# Nanobody design against a discoidin domain

The target is a discoidin domain-containing protein from Actinomycetes.

Target sequence: MLSRGRPATASSVENGGTPASAAFDGDGGTRWSSAFADPQWLQVDLGSTHSVSRARLVWETAYAAAYQLRASTDGSTWTTVYATTAGRGGTEEIGFAATPARYLRFYGTGRATVWGYSLWEMEVYGV

Starting nanobody (both chains numbered sequentially): QVQLQESGGGLVQPGGSLRLSCAASGSTSILNRNGWYRQAPGKQRELVAAINIDGMIGYADSVKGRFTISRDNAKNTVYLQMNSLKPEDTAVYYCTARSDRLRYDYWGQGTQVTVSS

The predicted pose of the binder on its target:
């Protein structure tokens, strides 16, 4: 796991109790939650470029129906490594082609509920 | 534990208004998120309005502009003002509440809203 305890940022937070870092702290009782709008994003800084190939998303009730995972080495230029319009919530395991990334971003384009986007955990895997 | 009790449902003509209330009791000090669901006969429950402790609000498109959710923290009560009611708004309306640490909502027992001429 490359993401545990790493710095995180987001487009928004629902409130101070749901910060971006709560998706990466390994505590299944804390969550990130966004504003109730589209689009929204959550990203992690892995500290250096890794070969990233898998993510595990543990959704709260406020899950994404449509979203992308995007990779970057510089935090500014992004490559989409996964996209869906059929997100189902719960725990989603996502494999994709190994991609150089220092940053991995969840990018939500369609909320499944009237809430925002909310993740108990976002776990990033690779070498 | 939290108990939620809805009130304010009833029979109303199309174009009419109703105001639903959801009173919370028990260990209710702070519930961070409140919602109103509805369920028509033979249909799945749908979340139509949501509010959090900071006053962020979301509405389903089917009710936007007609329904208003609000909360009174001093009374531990959430409201749903329903204006311009239509026959398709006929349903049992349930209020819900959750804290940020819970993985499930508390649910009220529901109140019937019937929009019929």
């Amino acid at each position: 796991m490359l993401s545990r305890g790493r710095p995180a940022t987001a487009s928004s937070v629902e409130n101070g109790g749901t910060p971006a870092s709560a998706a990466f702290d390994g505590d299944g009782g804390t969550r990130w939650s966004s504003a109730f709008a589209d689009p929204q994003w959550l990203q992690v800084d892995l500290g250096s470029t890794h070969s990233v190939s898998r993510a595990r998303l543990v959704w709260e009730t406020a899950y994404a129906a449509a979203y992308q995972l995007r990779a970057s080495t510089d935090g500014s230029t992004w490559t989409t490594v996964y996209a869906t319009t059929a997100g189902r919530g719960g725990t989603e395991e996502i494999g994709f082609a190994a991609t150089p990334a220092r940053y991995l971003r969840f990018y939500g384009t369609g909320r499944a509920t009237v809430w925002g986007y909310s993740l108990w955990e976002m776990e990033v895997y690779g070498v | 534990q939290v108990q939620l009790q809805e009130s304010g449902g009833g029979l109303v003509q199309p174009g009419g208004s109703l105001r639903l209330s959801c009173a919370a009791s028990g260990s209710t000090s702070i519930l961070n998120r409140n919602g109103w669901y509805r369920q028509a006969p033979g249909k799945q429950r749908e979340l139509v309005a949501a509010i959090n402790i900071d006053g962020m609000i979301g509405y389903a498109d089917s009710v936007k502009g007609r329904f208003t959710i609000s909360r009174d923290n001093a009374k531990n009560t959430v409201y749903l003002q329903m204006n311009s009611l239509k026959p398709e708004d006929t349903a049992v309306y349930y209020c819900t509440a959750r804290s940020d640490r819970l993985r499930y909502d508390y649910w009220g027992q529901g109140t019937q809203v019937t929009v019929s001429s």

All structures and binding effects here are computed, so experiments might show something different.

## The CDR2 and CDR3 contacts

Against the starting design, A50L+R98L is predicted to be far worse. The binder's Ala50, in CDR2, rests against target Trp115, while its Arg98, in CDR3, makes a salt bridge to target Glu60 and a hydrogen bond to Thr61. The mutant cannot be placed reliably. Leucine may crowd the tryptophan at 50 and cannot supply the polar bonds at 98, so either substitution could be responsible.

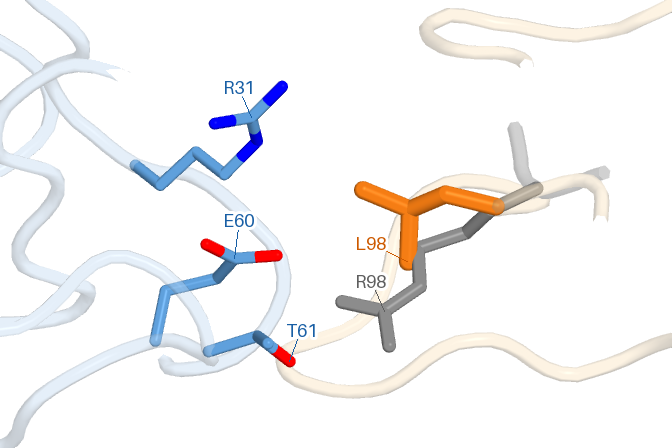
R98L, laid onto the earlier pose, near target Arg31, Glu60 and Thr61, with the old side chain gray, the new one orange and target residues blue. Each close-up shows one of several predicted models, with close polar atoms joined by dashes; some don't hold up in repeat predictions, and the text doesn't count them.

The D54E+R103D mutant is a worse predicted binder than the starting design. Binder Asp54, in CDR2, only grazes target Glu14 and Asn15, but Arg103, in CDR3, hydrogen-bonds to the backbone of target Gly28 and lies against Trp120. Aspartate has neither arginine's reach nor its hydrogen-bond donors, which may explain why no convincing pose emerges, though Glu54 could contribute.

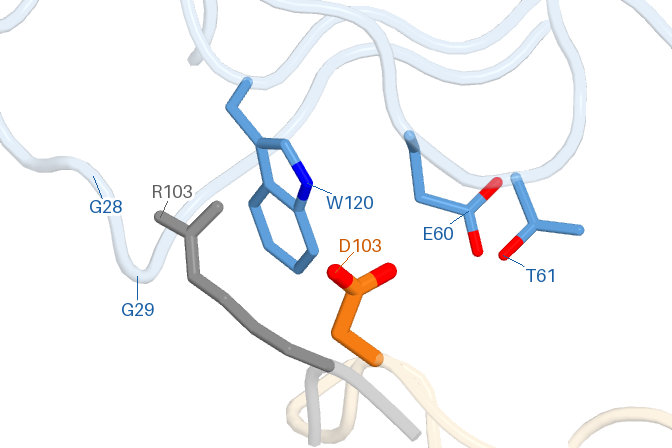
R103D with target Gly28, Gly29, Glu60, Thr61 and Trp120.

With N52V+R103F introduced, predicted affinity falls. Binder Asn52, in CDR2, leans on target Glu14 and hydrogen-bonds to it. Valine cannot make that bond, and phenylalanine at 103, although it might suit target Trp120, cannot donate to Gly28. The binding mode becomes uncertain, and the starting design remains the best so far.

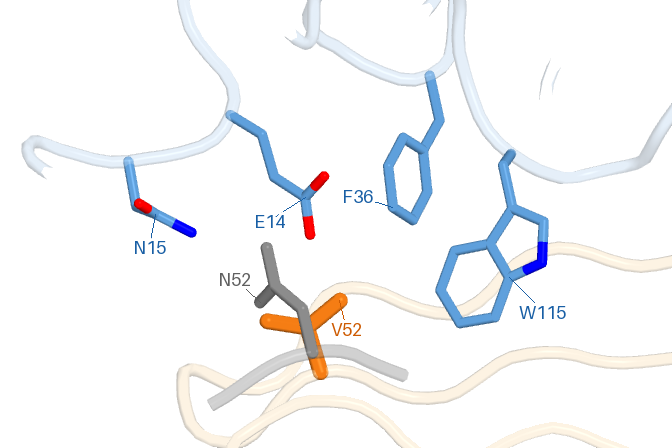
N52V with target Glu14, Asn15, Phe36 and Trp115.

Compared with the starting design, G58S+D100N is predicted to be better, and both substitutions are carried forward. In CDR2, Gly58 hardly reaches the target, whereas serine contacts its Phe36 and hydrogen-bonds to Arg111 and the Val114 backbone. In CDR3, Asp100 gives up a salt bridge to target Arg31, but asparagine hydrogen-bonds to Asn15, settles against Gly17 and Thr18, and bonds to Arg31 through the backbone.

The neighbors adjust too. Binder Tyr37 gains a hydrogen bond to target Trp115, and Ala50 reaches Phe36. Binder Asn52 moves its bond to the backbone of target Glu14, and Met56 loses contact with that glutamate. The gain could come from either substitution or both.

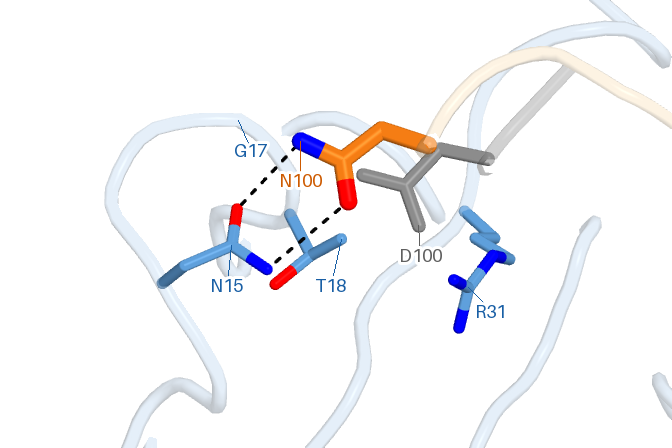
D100N with target Asn15, Gly17, Thr18 and Arg31.

## Around target Asn15, Phe36 and Trp115

The N32S+G35Y mutant is predicted to bind far worse than the best design so far. Both positions are in CDR1, where Asn32 brushes target Glu14 and Asn15, and Gly35 brushes Trp115. Light contact at a glycine need not mean spare room, and a tyrosine ring may not fit. That is a guess, since the pose is unresolved and two residues change.

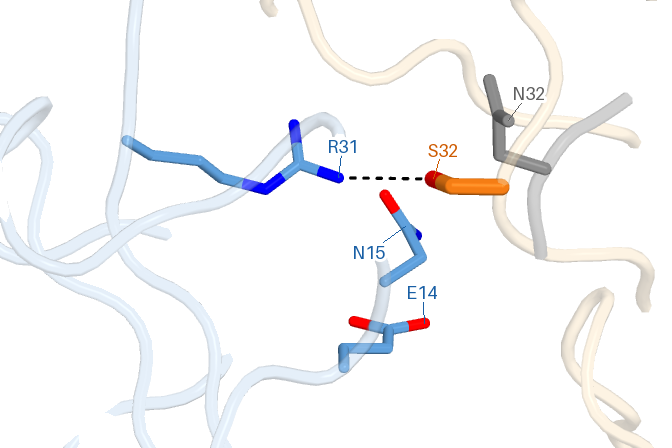
N32S with target Glu14, Asn15 and Arg31.

With A50M introduced, predicted affinity drops sharply. Binder Ala50 now sits against both target Phe36 and Trp115, and with methionine there the complex cannot be modelled with confidence. This substitution stands alone, and I infer that the aromatic rings leave room for a methyl group but not for a long side chain, even a flexible, hydrophobic one.

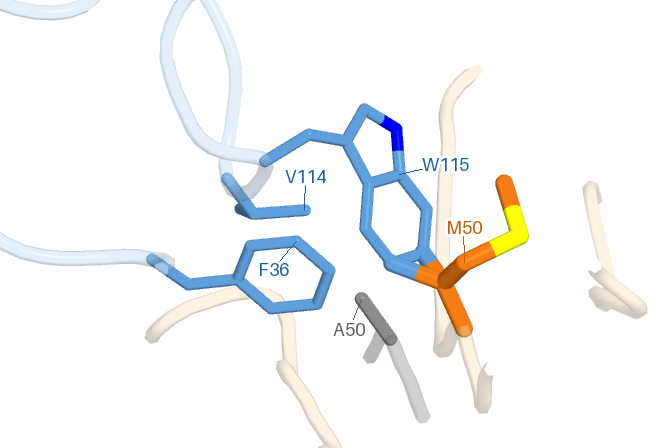
A50M with target Phe36, Val114 and Trp115.

Against the best design so far, N32T+Y59H is predicted to be far better, and both substitutions are kept. The contacts do not explain it. Binder Thr32 skims target Glu14 and Asn15 just as asparagine did, and His59, in CDR2, is as marginal to target Val114 as tyrosine was. An effect on loop conformation is possible.

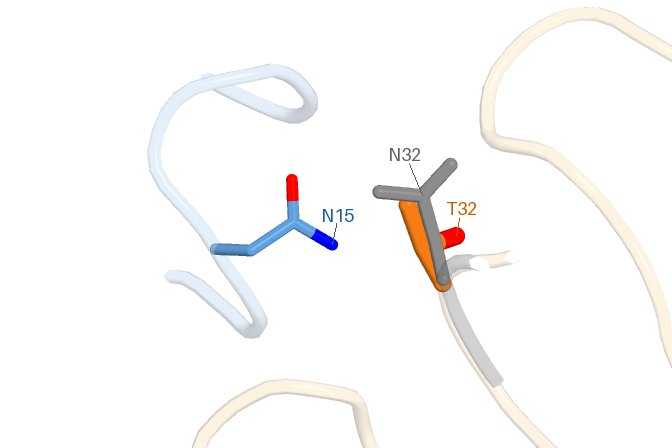
N32T beside target Asn15.

The S58G mutant is a worse predicted binder than the best design so far. Restoring glycine removes the hydrogen bonds to target Arg111 and the Val114 backbone, along with close contact with Phe36, and binder Asn52 also loses touch with that ring. This reversion isolates Ser58 as useful, probably because it can both fit beside the ring and reach polar partners.

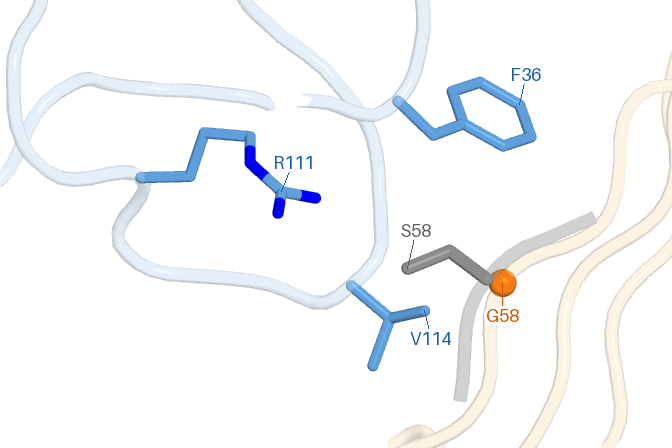
S58G with target Phe36, Arg111 and Val114.

With A50L+N100A introduced, predicted affinity falls steeply, and no dependable pose remains. Leucine again adds bulk where binder Ala50 meets target Phe36 and Trp115. Alanine at 100 lacks the amide that could bond to target Asn15 and offers less surface to Gly17 and Thr18. Crowding at 50 would agree with the methionine result, but the two effects cannot be separated.

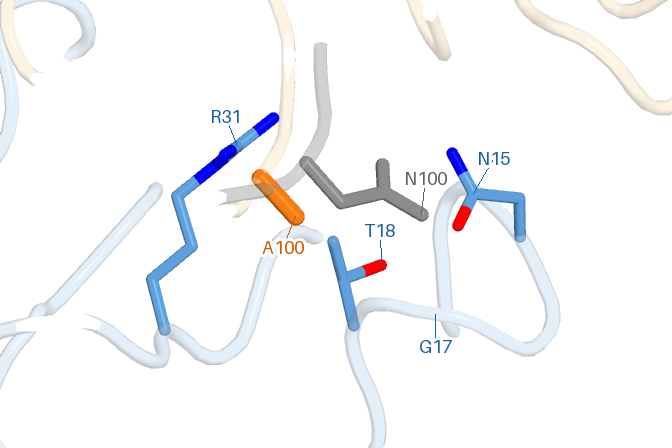
N100A with target Asn15, Gly17, Thr18 and Arg31.

Relative to the best design so far, S58G+H59Y is predicted to be worse. Binder Gly58 again loses serine's hydrogen bonds, and both it and Asn52 lose their hold on target Phe36. Position 59 stays at the fringe of target Val114 with either ring. Losing Ser58 could account for the decline, leaving the value of His59 unsettled.

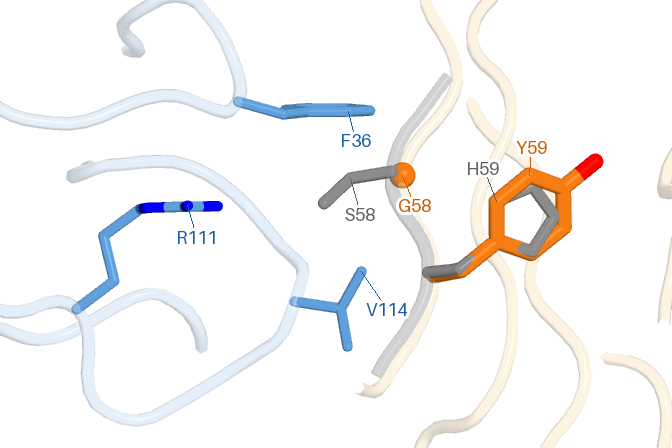
S58G+H59Y with target Phe36, Arg111 and Val114.

The G35W mutant is predicted to be a far worse binder than the best design so far. It puts the largest side chain where binder Gly35 just reaches target Trp115, and no credible complex results. Stacking of the two indoles is conceivable, but more likely the new ring obstructs the target's tryptophan or disturbs the nanobody itself.

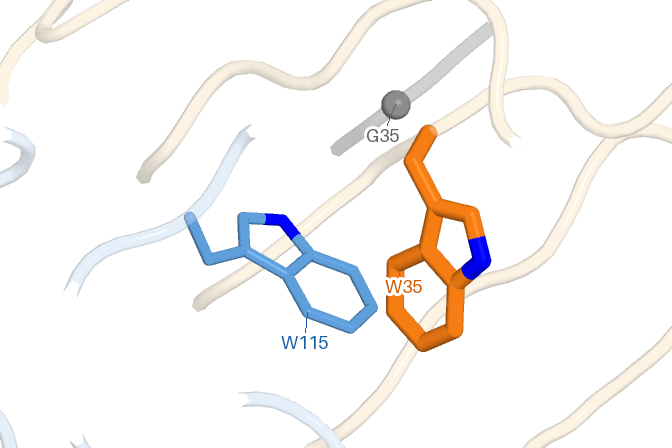
G35W beside target Trp115.

With N100T introduced, predicted affinity drops substantially. Binder Thr100 keeps the backbone hydrogen bond to target Arg31 and the contact with Gly17, but loses the bond to Asn15 and the contact with Thr18. A new contact between binder Arg98 and target Arg31 does not compensate. Being small and polar is evidently not enough, and asparagine's reach and neutral amide seem to matter.

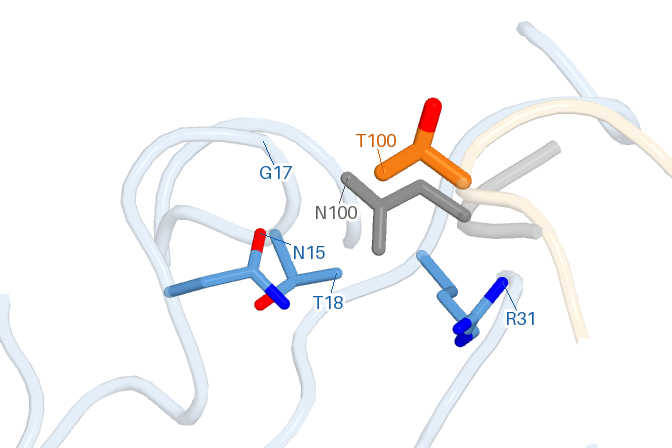
N100T with target Asn15, Gly17, Thr18 and Arg31.

## The CDR2 strands and their neighbors

Against the best design so far, N52D+S99T is predicted to be far worse, and the nanobody shifts on the target. Binder Asn52 had bonded to the backbone of target Glu14 and touched both Glu14 and Phe36. Aspartate instead contacts and hydrogen-bonds to Trp115. In CDR3, Ser99 had a backbone bond to target Arg31, while threonine makes no lasting contact.

The framework suffers as well, with binder Tyr37 losing its bond to Trp115 and Leu47 leaving Val114 and Trp115. Repulsion between Asp52 and target Glu14 might drive the shift, though branching at 99 could also reshape CDR3.

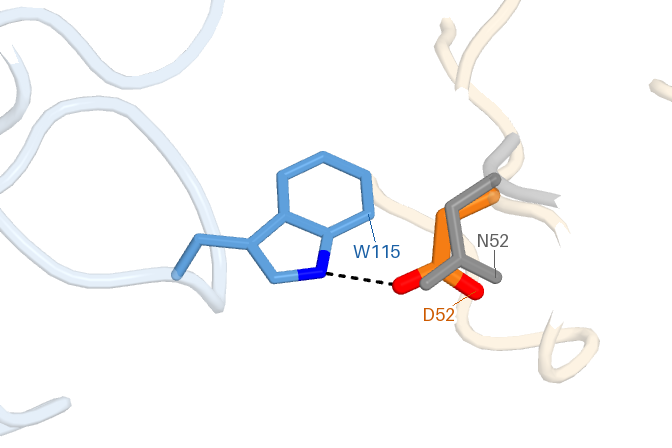
N52D beside target Trp115, with the old binder laid onto the new pose.

The I51F+I57E mutant is a far worse predicted binder than the best design so far. Both CDR2 isoleucines have only glancing contact with target Phe36, so lost contacts say little about why the pose becomes unreliable. Position 51 usually faces a nanobody's core, and a ring there, or a charge at 57, may distort the loop.

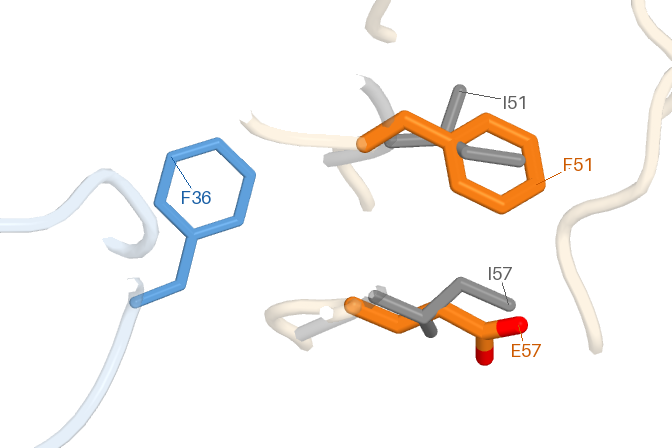
I51F+I57E, laid onto the earlier pose, beside target Phe36.

## CDR1 and the adjoining CDR3 loop

With N34S introduced, predicted affinity rises, and this mutant becomes the best design so far. Position 34, in CDR1, makes only faint contact with target Trp115 before and after, so the effect looks indirect. Binder Arg33 gains contact with target Glu14 and Phe36, and binder Thr96 with Trp115, although Ser58 loses its bond to target Arg111. The smaller side chain may let its neighbors settle closer.

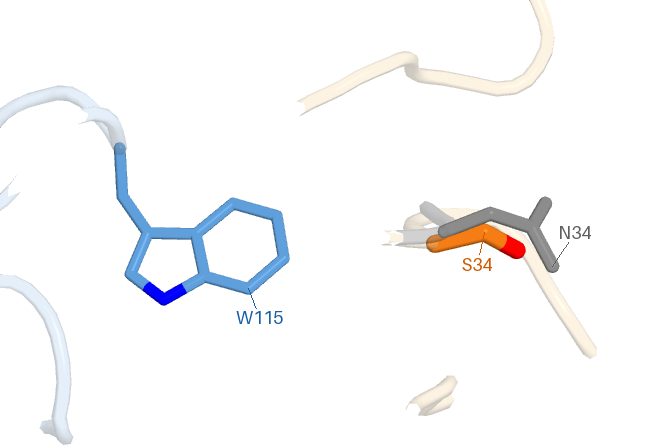
N34S beside target Trp115.

Compared with the best design so far, T32V+N100R is predicted to be far worse, with no well-defined pose. Valine keeps the shape of binder Thr32 but removes its hydroxyl, near target Glu14 and Asn15. Arginine at 100 replaces the amide bonded to target Asn15 with a long cation near target Arg31. I suspect the arginine, given the threonine result at 100, but neither substitution is tested alone.

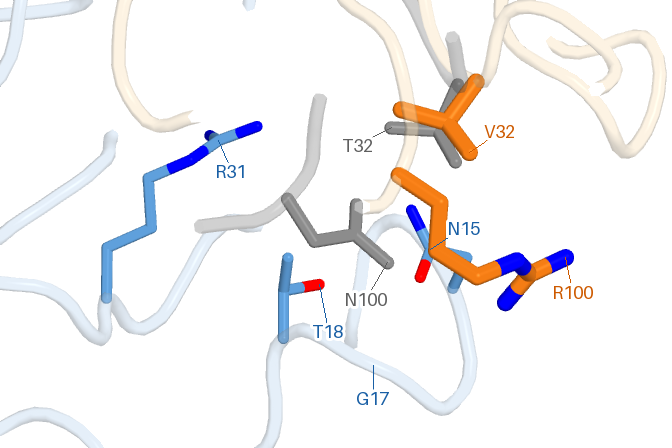
T32V+N100R, laid onto the earlier pose, with target Asn15, Gly17, Thr18 and Arg31.

The G35I mutant is predicted to bind far worse than the best design so far. Replacing binder Gly35 beside target Trp115 again leaves the pose undetermined. Isoleucine, tyrosine and tryptophan differ in shape but all add bulk, which suggests a lack of space or a need for glycine's backbone freedom.

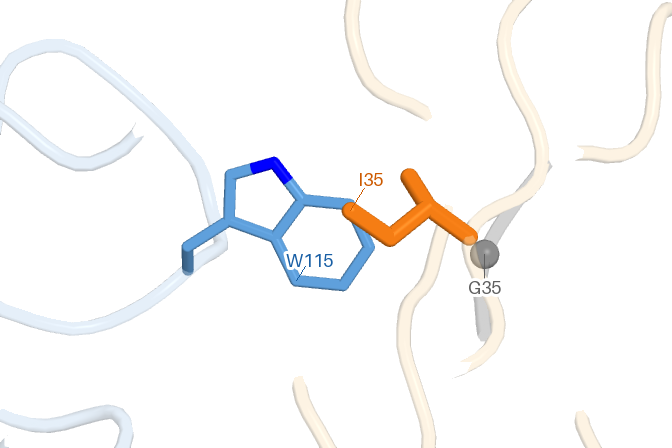
G35I, laid onto the earlier pose, beside target Trp115.

## The overall interface

The best design overall carries N32T+N34S+G58S+Y59H+D100N. It is predicted to bind far better than the start, and its interface is modelled with confidence.

Final nanobody: QVQLQESGGGLVQPGGSLRLSCAASGSTSILTRSGWYRQAPGKQRELVAAINIDGMISHADSVKGRFTISRDNAKNTVYLQMNSLKPEDTAVYYCTARSNRLRYDYWGQGTQVTVSS

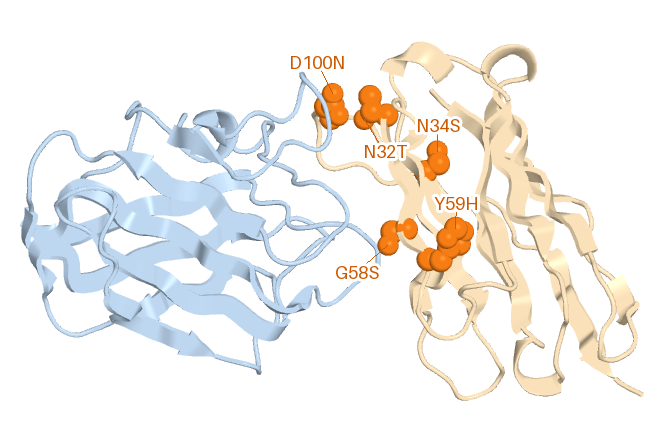
The final complex, with the target pale blue, the binder pale orange and side chains that differ from the start as orange spheres.

The predictions favor a close fit around the target's Phe36 and Trp115. Binder Arg33 and Ala50 touch both rings, Tyr37, Leu47 and Thr96 meet Trp115, and Asn52, Met56 and Ser58 meet Phe36. Small side chains suit this region: serine at 34 and 58, glycine at 35 and alanine at 50. Thr32 and His59 are favored as a pair, for reasons the contacts do not reveal.

The target's polar loops appear to want well-placed hydrogen bonds and charges. The clearest preference is binder Asn100, whose neutral amide reaches target Asn15. Binder Asn52 bonds to the Glu14 backbone, and Arg103 to the Gly28 backbone while lying against Trp120. Binder Arg33 and Arg98 form salt bridges with target Glu60, and Arg101 with Asp27, though none of these is tested alone.

Above all, the predictions argue against bulk at binder positions 35 and 50, glycine at 58 and replacing Asn100. On the weaker evidence of paired substitutions, they also discourage changing Ile51, Asn52, Ile57, Arg98, Ser99 or Arg103.